The target is a transcriptional regulator with an XRE-family HTH domain from Salinibacter ruber, possibly just one domain of it: MPNPYDAGDYLSLEELGQLAKRRRREDGETQEDAAAALRVEQSNISRAESGRSNAKDVLFRLIRHYTELDVESEPHYRLVEK

The starting antibody Fv, with its heavy and light chains each numbered sequentially: VH: QVQLVQSGAEVKKPGSSVKVSCKASGGNLYELISSWVRQAPGQGLEWMGWIITSSGFTNYAQKFQGRVIITADESSNTAYMELNSLKSEDTAVYYCAKKFGSYRETDYGYIFEMEIIWGQGTMVTVSS VL: DIVLTQTPLSLPVSLGDQASISCRSSQSLENSEGMINFHWYLQKPGQSPKLLIYKVSNRASGVPDRFSGSGSGTDFTLKISRVEAEDLGVYFCSQKKGLRPVTFGAGTKLELK

Modelled complex:
Amino acid sequence: MPNPYDAGDYLSLEELGQLAKRRRREDGETQEDAAAALRVEQSNISRAESGRSNAKDVLFRLIRHYTELDVESEPHYRLVEK
Amino acid sequence: QVQLVQSGAEVKKPGSSVKVSCKASGGNLYELISSWVRQAPGQGLEWMGWIITSSGFTNYAQKFQGRVIITADESSNTAYMELNSLKSEDTAVYYCAKKFGSYRETDYGYIFEMEIIWGQGTMVTVSS
Amino acid sequence: DIVLTQTPLSLPVSLGDQASISCRSSQSLENSEGMINFHWYLQKPGQSPKLLIYKVSNRASGVPDRFSGSGSGTDFTLKISRVEAEDLGVYFCSQKKGLRPVTFGAGTKLELK
């Protein structure tokens, strides 16, 4: 099975949210614990773990807090039919 | 392998202060919480406080509130515990302990492992 | 503060015996998402404590399978199926629940009869 988090992987916001949630729970911490640790409201943790675009900053902080990784954003361009 | 190396033993006079360092090295683990625990000679473990290194958020045991300051320097992977207004009953071995997580590869995938690693201890002796 | 009460405080054994150590919490250690941050440590003479079991029942790296942890709510047990000489020392339970203070049990000394 693949490493659940590997440097160089590209993840959607939803996938980053699931990673953050899994790692937080593996450490035995609740969303309330994470909210206190990052000094944000618990609702912001919930939005971040759901992959909401308006909570990207909190999501990146969760990844840095609960993993050995950081997040680097890169633009992507998608080809579409005319 | 992750190792925690603490500063050396200290002999202090009552009323003075001590600051013990704890540096993490090795491995590719992530650090979540740094805790400080002491053990008086022949006694059990007594938690002093912890710090979340990413935010600087601290929590101190009530017994030490107002006398202890725990800090961390992320850039050097070093945490510090300062205990002020020392008394003879503060004579103890002081430990740092850090919680890390990692994944270990097996033939059938990855297994999450929590590690809690303790420093070697720092003897602090308070005597006149 | 959450009080952890270990029993017994001293446990004399012969090598090859089964050993059982209890730790009871003054209140439930289950957090709002159903997780329990309860751990067991072994401290051998002259050494720092070492993690044996984390989150009730998970063996730390390198811990032999003769060690097992179980429990829920307020009652937790560490068992050693066949005591070996290297298992002698003082066992501590610990807990963390949310942002509350971390606490330890008083310790159980596993020693030869």

All structures and outcomes here are model predictions, untested by experiment.

Problem: Light Asn31 hydrogen-bonds to the backbone of target Gly28 and rests against Thr30. What does light N31S do?

Solution: Little change is expected, so the starting design remains the current lead. Serine only grazes Thr30, suggesting that the lost bond is dispensable.

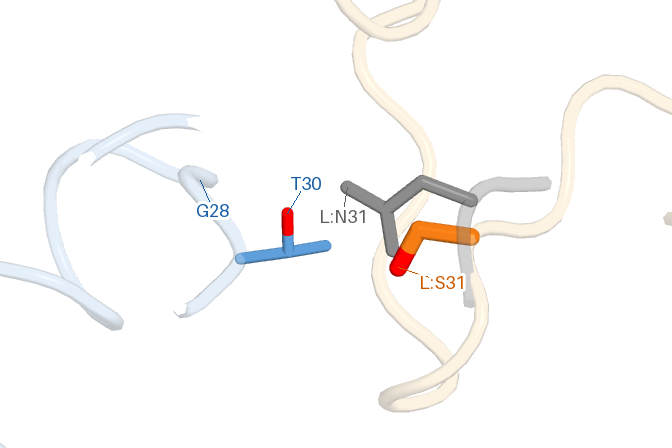
Light N31S (old side chain gray, new orange) with target Gly28 and Thr30 (blue). Only one of the repeated predictions is pictured each time, with dashes for its possible hydrogen bonds; the discussion ignores those that don't recur across predictions.

Problem: Heavy Ser55 hydrogen-bonds to the backbone of target Ala37. How does heavy S55Y fare?

Solution: The prediction is a draw. Tyrosine lies against target Arg61, but lost bonds to target His65 and Asp27 may offset this.

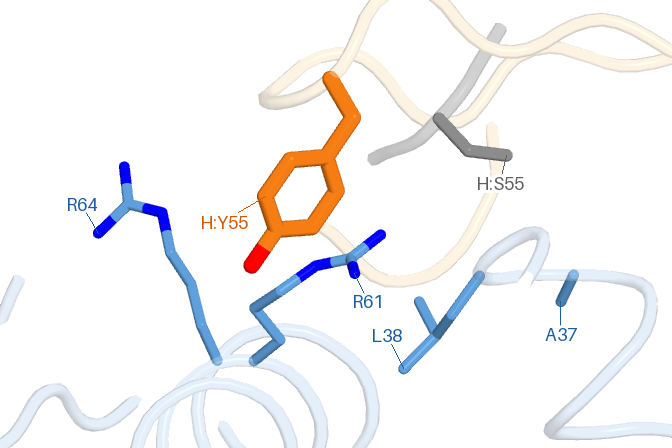
Heavy S55Y with target Ala37, Leu38, Arg61 and Arg64.

Problem: Heavy Phe112 leans on target Glu26. What follows from heavy F112W?

Solution: No real difference is expected. The larger ring also reaches target Arg23, apparently without benefit.

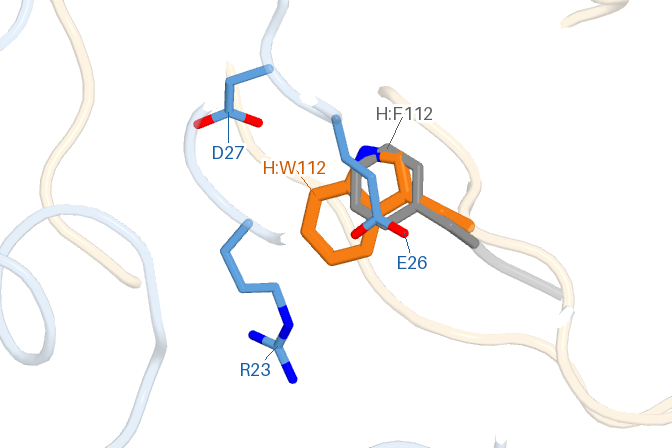
Heavy F112W with target Arg23, Glu26 and Asp27.

Problem: Light Glu33 forms salt bridges with target Arg24 and Arg25, touches Thr30 and bonds to the Gln31 backbone. What about light E33Q?

Solution: This substitution is expected to hurt. The complex cannot be modelled reliably, but glutamine keeps glutamate's shape without its charge, so the salt bridges probably matter.

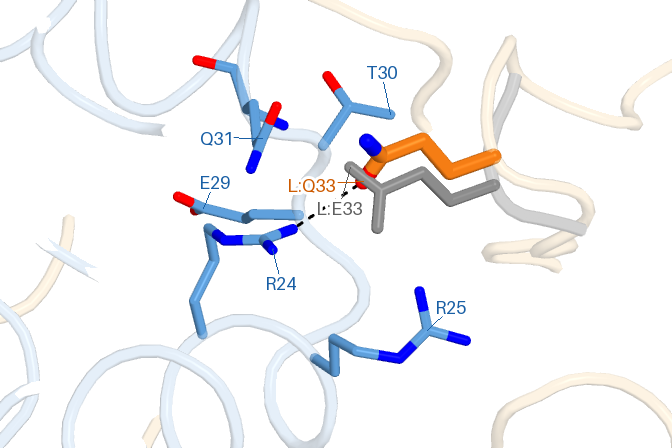
Light E33Q with target Arg24, Arg25, Thr30 and Gln31.

Problem: Heavy Tyr103 touches target Pro4, Tyr5 and Arg23 and hydrogen-bonds to Glu26, while light Asn37 bonds to the Gly28 backbone. How do heavy Y103W and light N37Y fare together?

Solution: The pair is expected to hurt and leaves the binding arrangement uncertain. Either larger side chain might crowd the interface or sacrifice a hydrogen bond.

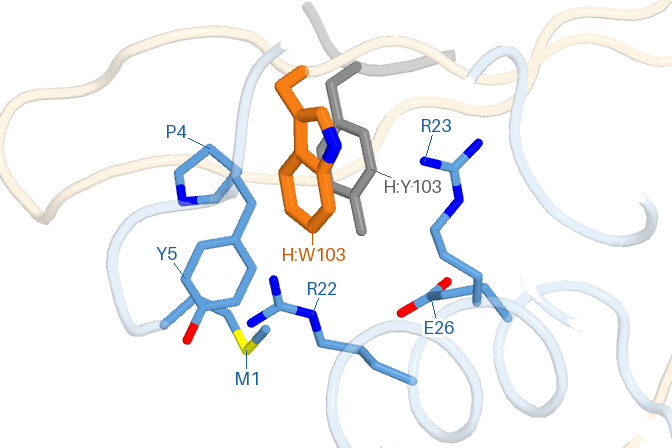
Heavy Y103W with target Pro4, Tyr5, Arg23 and Glu26.

Problem: Heavy Ile52 contacts target Ala37, and light Ser32 skims target Thr30. What comes of heavy I52T with light S32P?

Solution: The predicted result is about even. Both new residues keep the old contacts, and added packing elsewhere on target Ala36 and Leu38 seems to count for little.

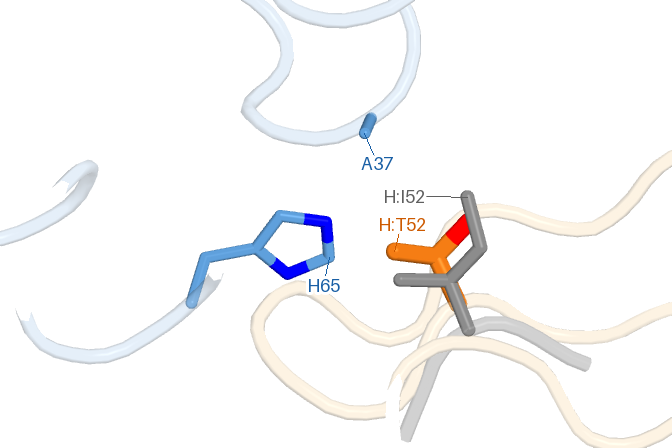
Heavy I52T with target Ala37 and His65.

Problem: Heavy Ile52 and light Leu99 touch target Ala37 and Ala36, respectively. What happens with heavy I52R plus light L99Y?

Solution: This step is expected to help greatly and becomes the current lead. Arg52 forms salt bridges with target Asp27 and Glu29, bonds to His65 and packs against His65 and Tyr66. Tyr99 bonds to target Glu29 and the Asp33 backbone and also touches Ala37. Both plausibly suit this acidic patch better than hydrocarbon side chains, though their shares are not separated.

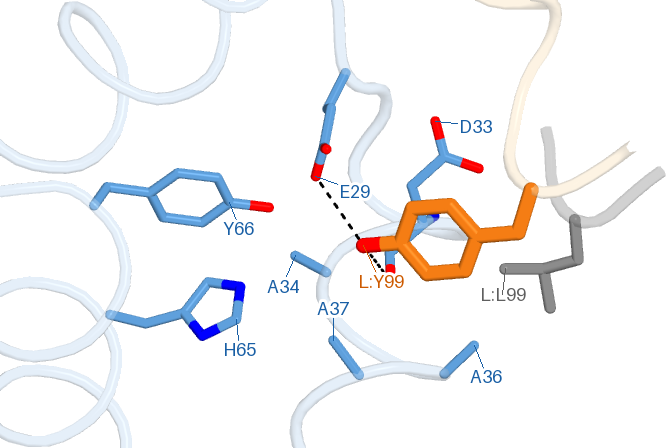
Light L99Y with target Glu29, Asp33, Ala36 and Ala37.

Problem: Heavy Arg52 now engages target Asp27, Glu29, His65 and Tyr66. What does heavy R52S do?

Solution: It is expected to hurt badly. Serine holds only a bond to His65, and the binder shifts position. Arginine's charge and reach probably anchor the interface.

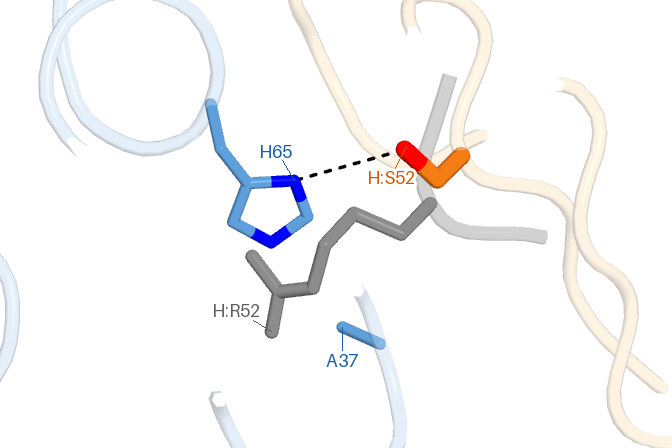
Heavy R52S, old binder superposed on new, with target Ala37 and His65.

Problem: Heavy Tyr103 touches target Met1 and Pro4 and bonds to Arg22 and Glu26, which heavy Phe112 also contacts. How does heavy Y103R with heavy F112Y compare?

Solution: Together they are expected to hurt. Arg103 pairs with target Asp6, and Tyr112 rests on target Arg23. Both leave Glu26, a possible cause that cannot be assigned to either alone.

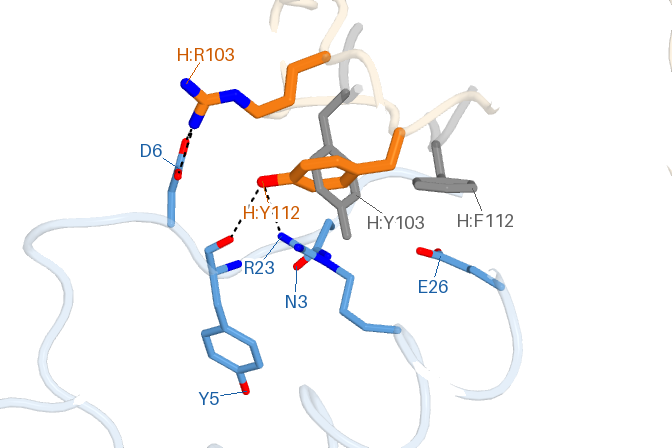
Heavy Y103R and F112Y, old binder superposed on new, with target Asp6, Arg23 and Glu26.

Problem: Heavy Tyr110 lies against target Pro4, and light Glu33 pairs with target Arg24 and Arg25. What results from heavy Y110R with light E33S?

Solution: The combination is expected to hurt severely, and no dependable structure emerges. Losing Glu33's charge is a likely factor, as with E33Q, though Y110R may contribute.

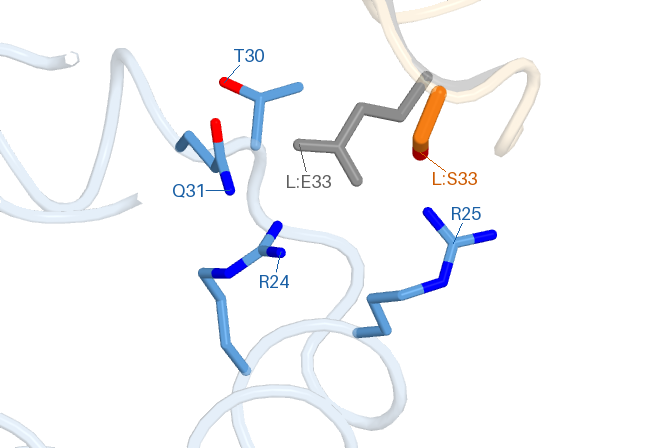
Light E33S, superposed on the earlier complex, with target Arg24, Arg25, Thr30 and Gln31.

Problem: Heavy Phe57 sits against target Ala37 and His65. What is the effect of heavy F57S?

Solution: This one is expected to hurt. Serine hardly reaches His65, and light Tyr99 loses its bonds to target Glu29 and Asp33. The ring may both cover the target and steady Tyr99.

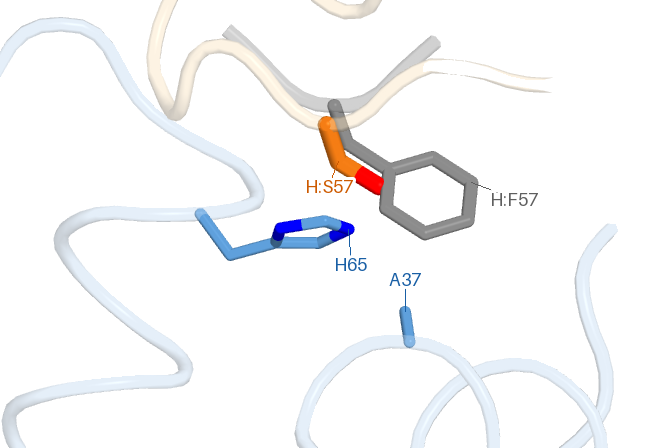
Heavy F57S with target Ala37 and His65.

Problem: Light Lys96 forms a salt bridge with target Glu29. How does light K96R fare?

Solution: The substitution is expected to help and joins the current lead. Arginine keeps the bridge and adds a bond to the backbone of target Asp27, probably because its broad guanidinium group offers more donors.

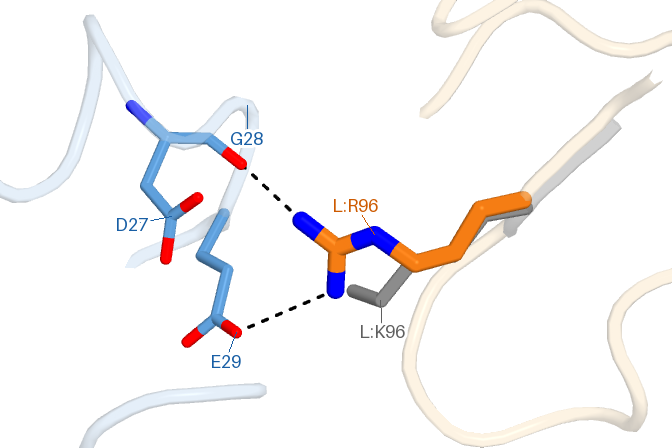
Light K96R with target Asp27, Gly28 and Glu29.

Problem: Heavy Lys99 meets target Asp27 through a salt bridge and a backbone hydrogen bond. What about heavy K99H?

Solution: The design is expected to hold level. Histidine makes no lasting target contact, but heavy Arg52 and light Arg96 may already satisfy Asp27.

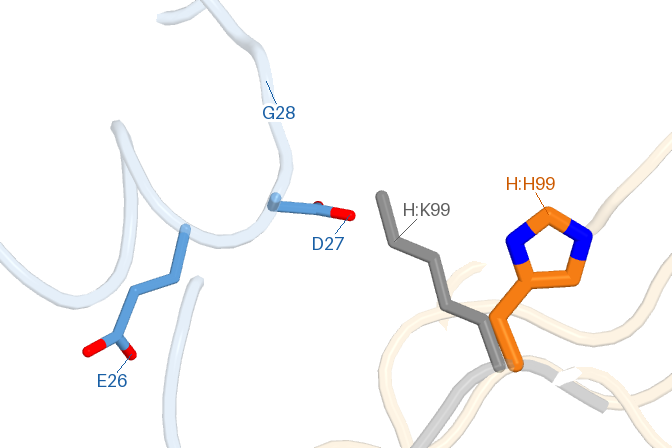
Heavy K99H with target Glu26, Asp27 and Gly28.

Problem: Heavy Leu32 rests against target Asp27. What does heavy L32R do?

Solution: It is expected to help, so the current lead takes it on. Arginine forms salt bridges with target Glu26 and Asp27 and packs against Glu26 and Arg23. The bridges apparently outweigh the like charge of Arg23 and the loss of two hydrogen bonds, light Arg96 to target Asp27 and heavy Tyr103 to target Arg22.

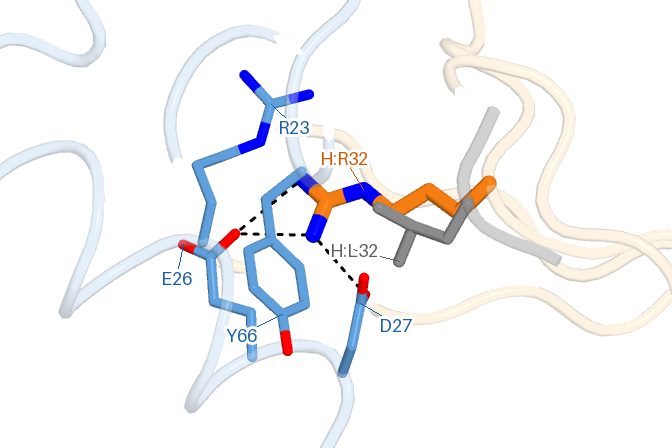
Heavy L32R with target Arg23, Glu26, Asp27 and Tyr66.

Problem: Heavy Tyr30 touches target Glu68. What follows from heavy Y30D?

Solution: The predicted effect is negligible. Aspartate gains a salt bridge with target Arg23 but sits near the acidic Glu68, and the two effects may cancel.

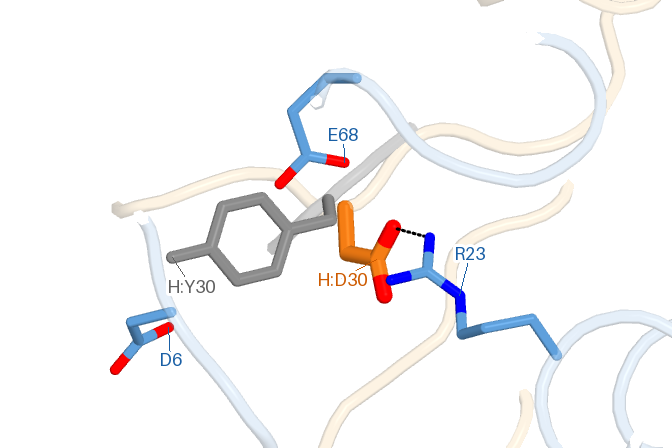
Heavy Y30D with target Asp6, Arg23 and Glu68.

Problem: Heavy Leu29 has no stable target contact, while heavy Tyr30 touches target Glu68. What if heavy L29Y accompanies heavy Y30D?

Solution: The pair is expected neither to help nor to hurt. Tyr29 finds no steady partner, and Asp30 again pairs with target Arg23. Heavy Glu74 now lies near target Glu68, perhaps offsetting that bridge.

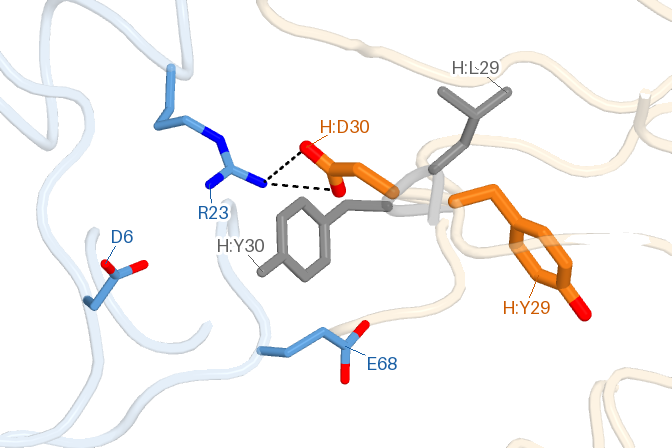
Heavy L29Y and Y30D with target Asp6, Arg23 and Glu68.

Problem: Heavy Lys99 bonds to the backbone of target Asp27. How does heavy K99Q compare?

Solution: Little should change, by the prediction. Glutamine only brushes Asp27, while light Arg96 regains its bond to that backbone. As with histidine, lysine looks replaceable here.

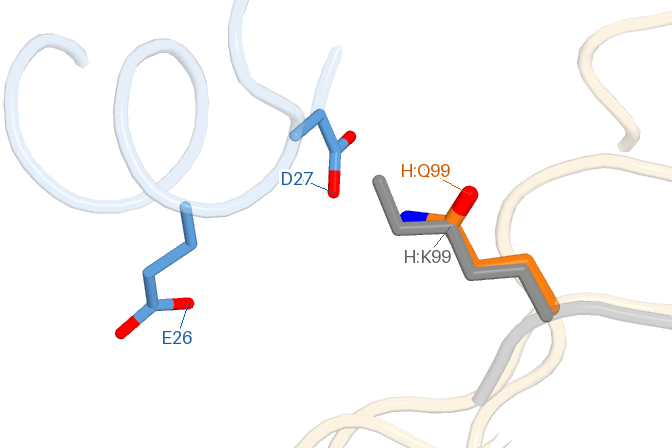
Heavy K99Q with target Glu26 and Asp27.

Problem: Heavy Arg52 pairs with target Asp27 and Glu29 and lies against His65 and Tyr66. What comes of heavy R52K?

Solution: The swap is expected to hurt. Lysine keeps both salt bridges but loses Tyr66, while heavy Ser55 and light Tyr99 each drop a hydrogen bond. Arginine's flat, broad tip therefore seems to matter beyond its charge.

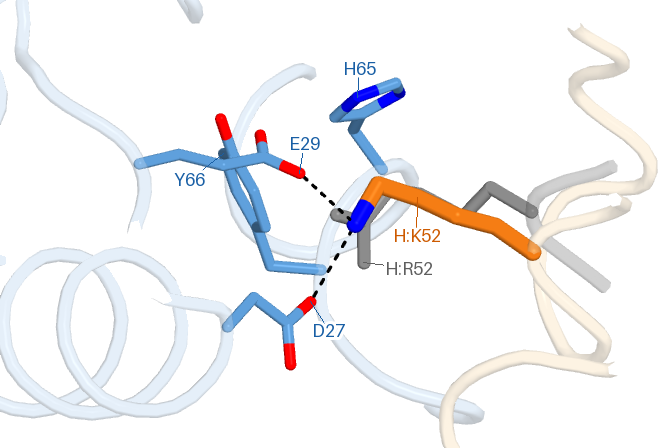
Heavy R52K with target Asp27, Glu29, His65 and Tyr66.

The best design overall carries heavy L32R and I52R with light K96R and L99Y. It is predicted to improve greatly on the start, with a confidently modelled interface: VH: QVQLVQSGAEVKKPGSSVKVSCKASGGNLYERISSWVRQAPGQGLEWMGWIRTSSGFTNYAQKFQGRVIITADESSNTAYMELNSLKSEDTAVYYCAKKFGSYRETDYGYIFEMEIIWGQGTMVTVSS VL: DIVLTQTPLSLPVSLGDQASISCRSSQSLENSEGMINFHWYLQKPGQSPKLLIYKVSNRASGVPDRFSGSGSGTDFTLKISRVEAEDLGVYFCSQRKGYRPVTFGAGTKLELK

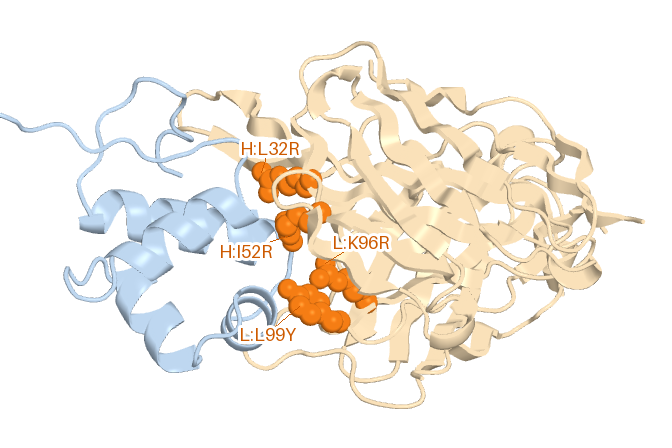
The final complex, with the target pale blue, the binder pale orange and the changed side chains as orange spheres.

The predictions favor a binder that meets the target's acidic Glu26, Asp27 and Glu29 with arginines at heavy 32, heavy 52 and light 96, and its basic Arg24 and Arg25 with glutamate at light 33. At heavy 52 and light 96, arginine does better than lysine. They also favor phenylalanine at heavy 57, against target Ala37 and His65, and tyrosine at light 99, bonding to target Glu29 and Asp33, although that tyrosine was only introduced alongside Arg52.

The changes they disfavor are neutralizing light Glu33 and shrinking heavy Arg52 or Phe57. Heavy Tyr103 and Tyr110, near the target's N-terminus, and light Asn37 are safest kept, though each was changed only as part of a pair. Heavy 30, 55, 99 and 112 and light 31 tolerate the single substitutions tried, with no predicted gain.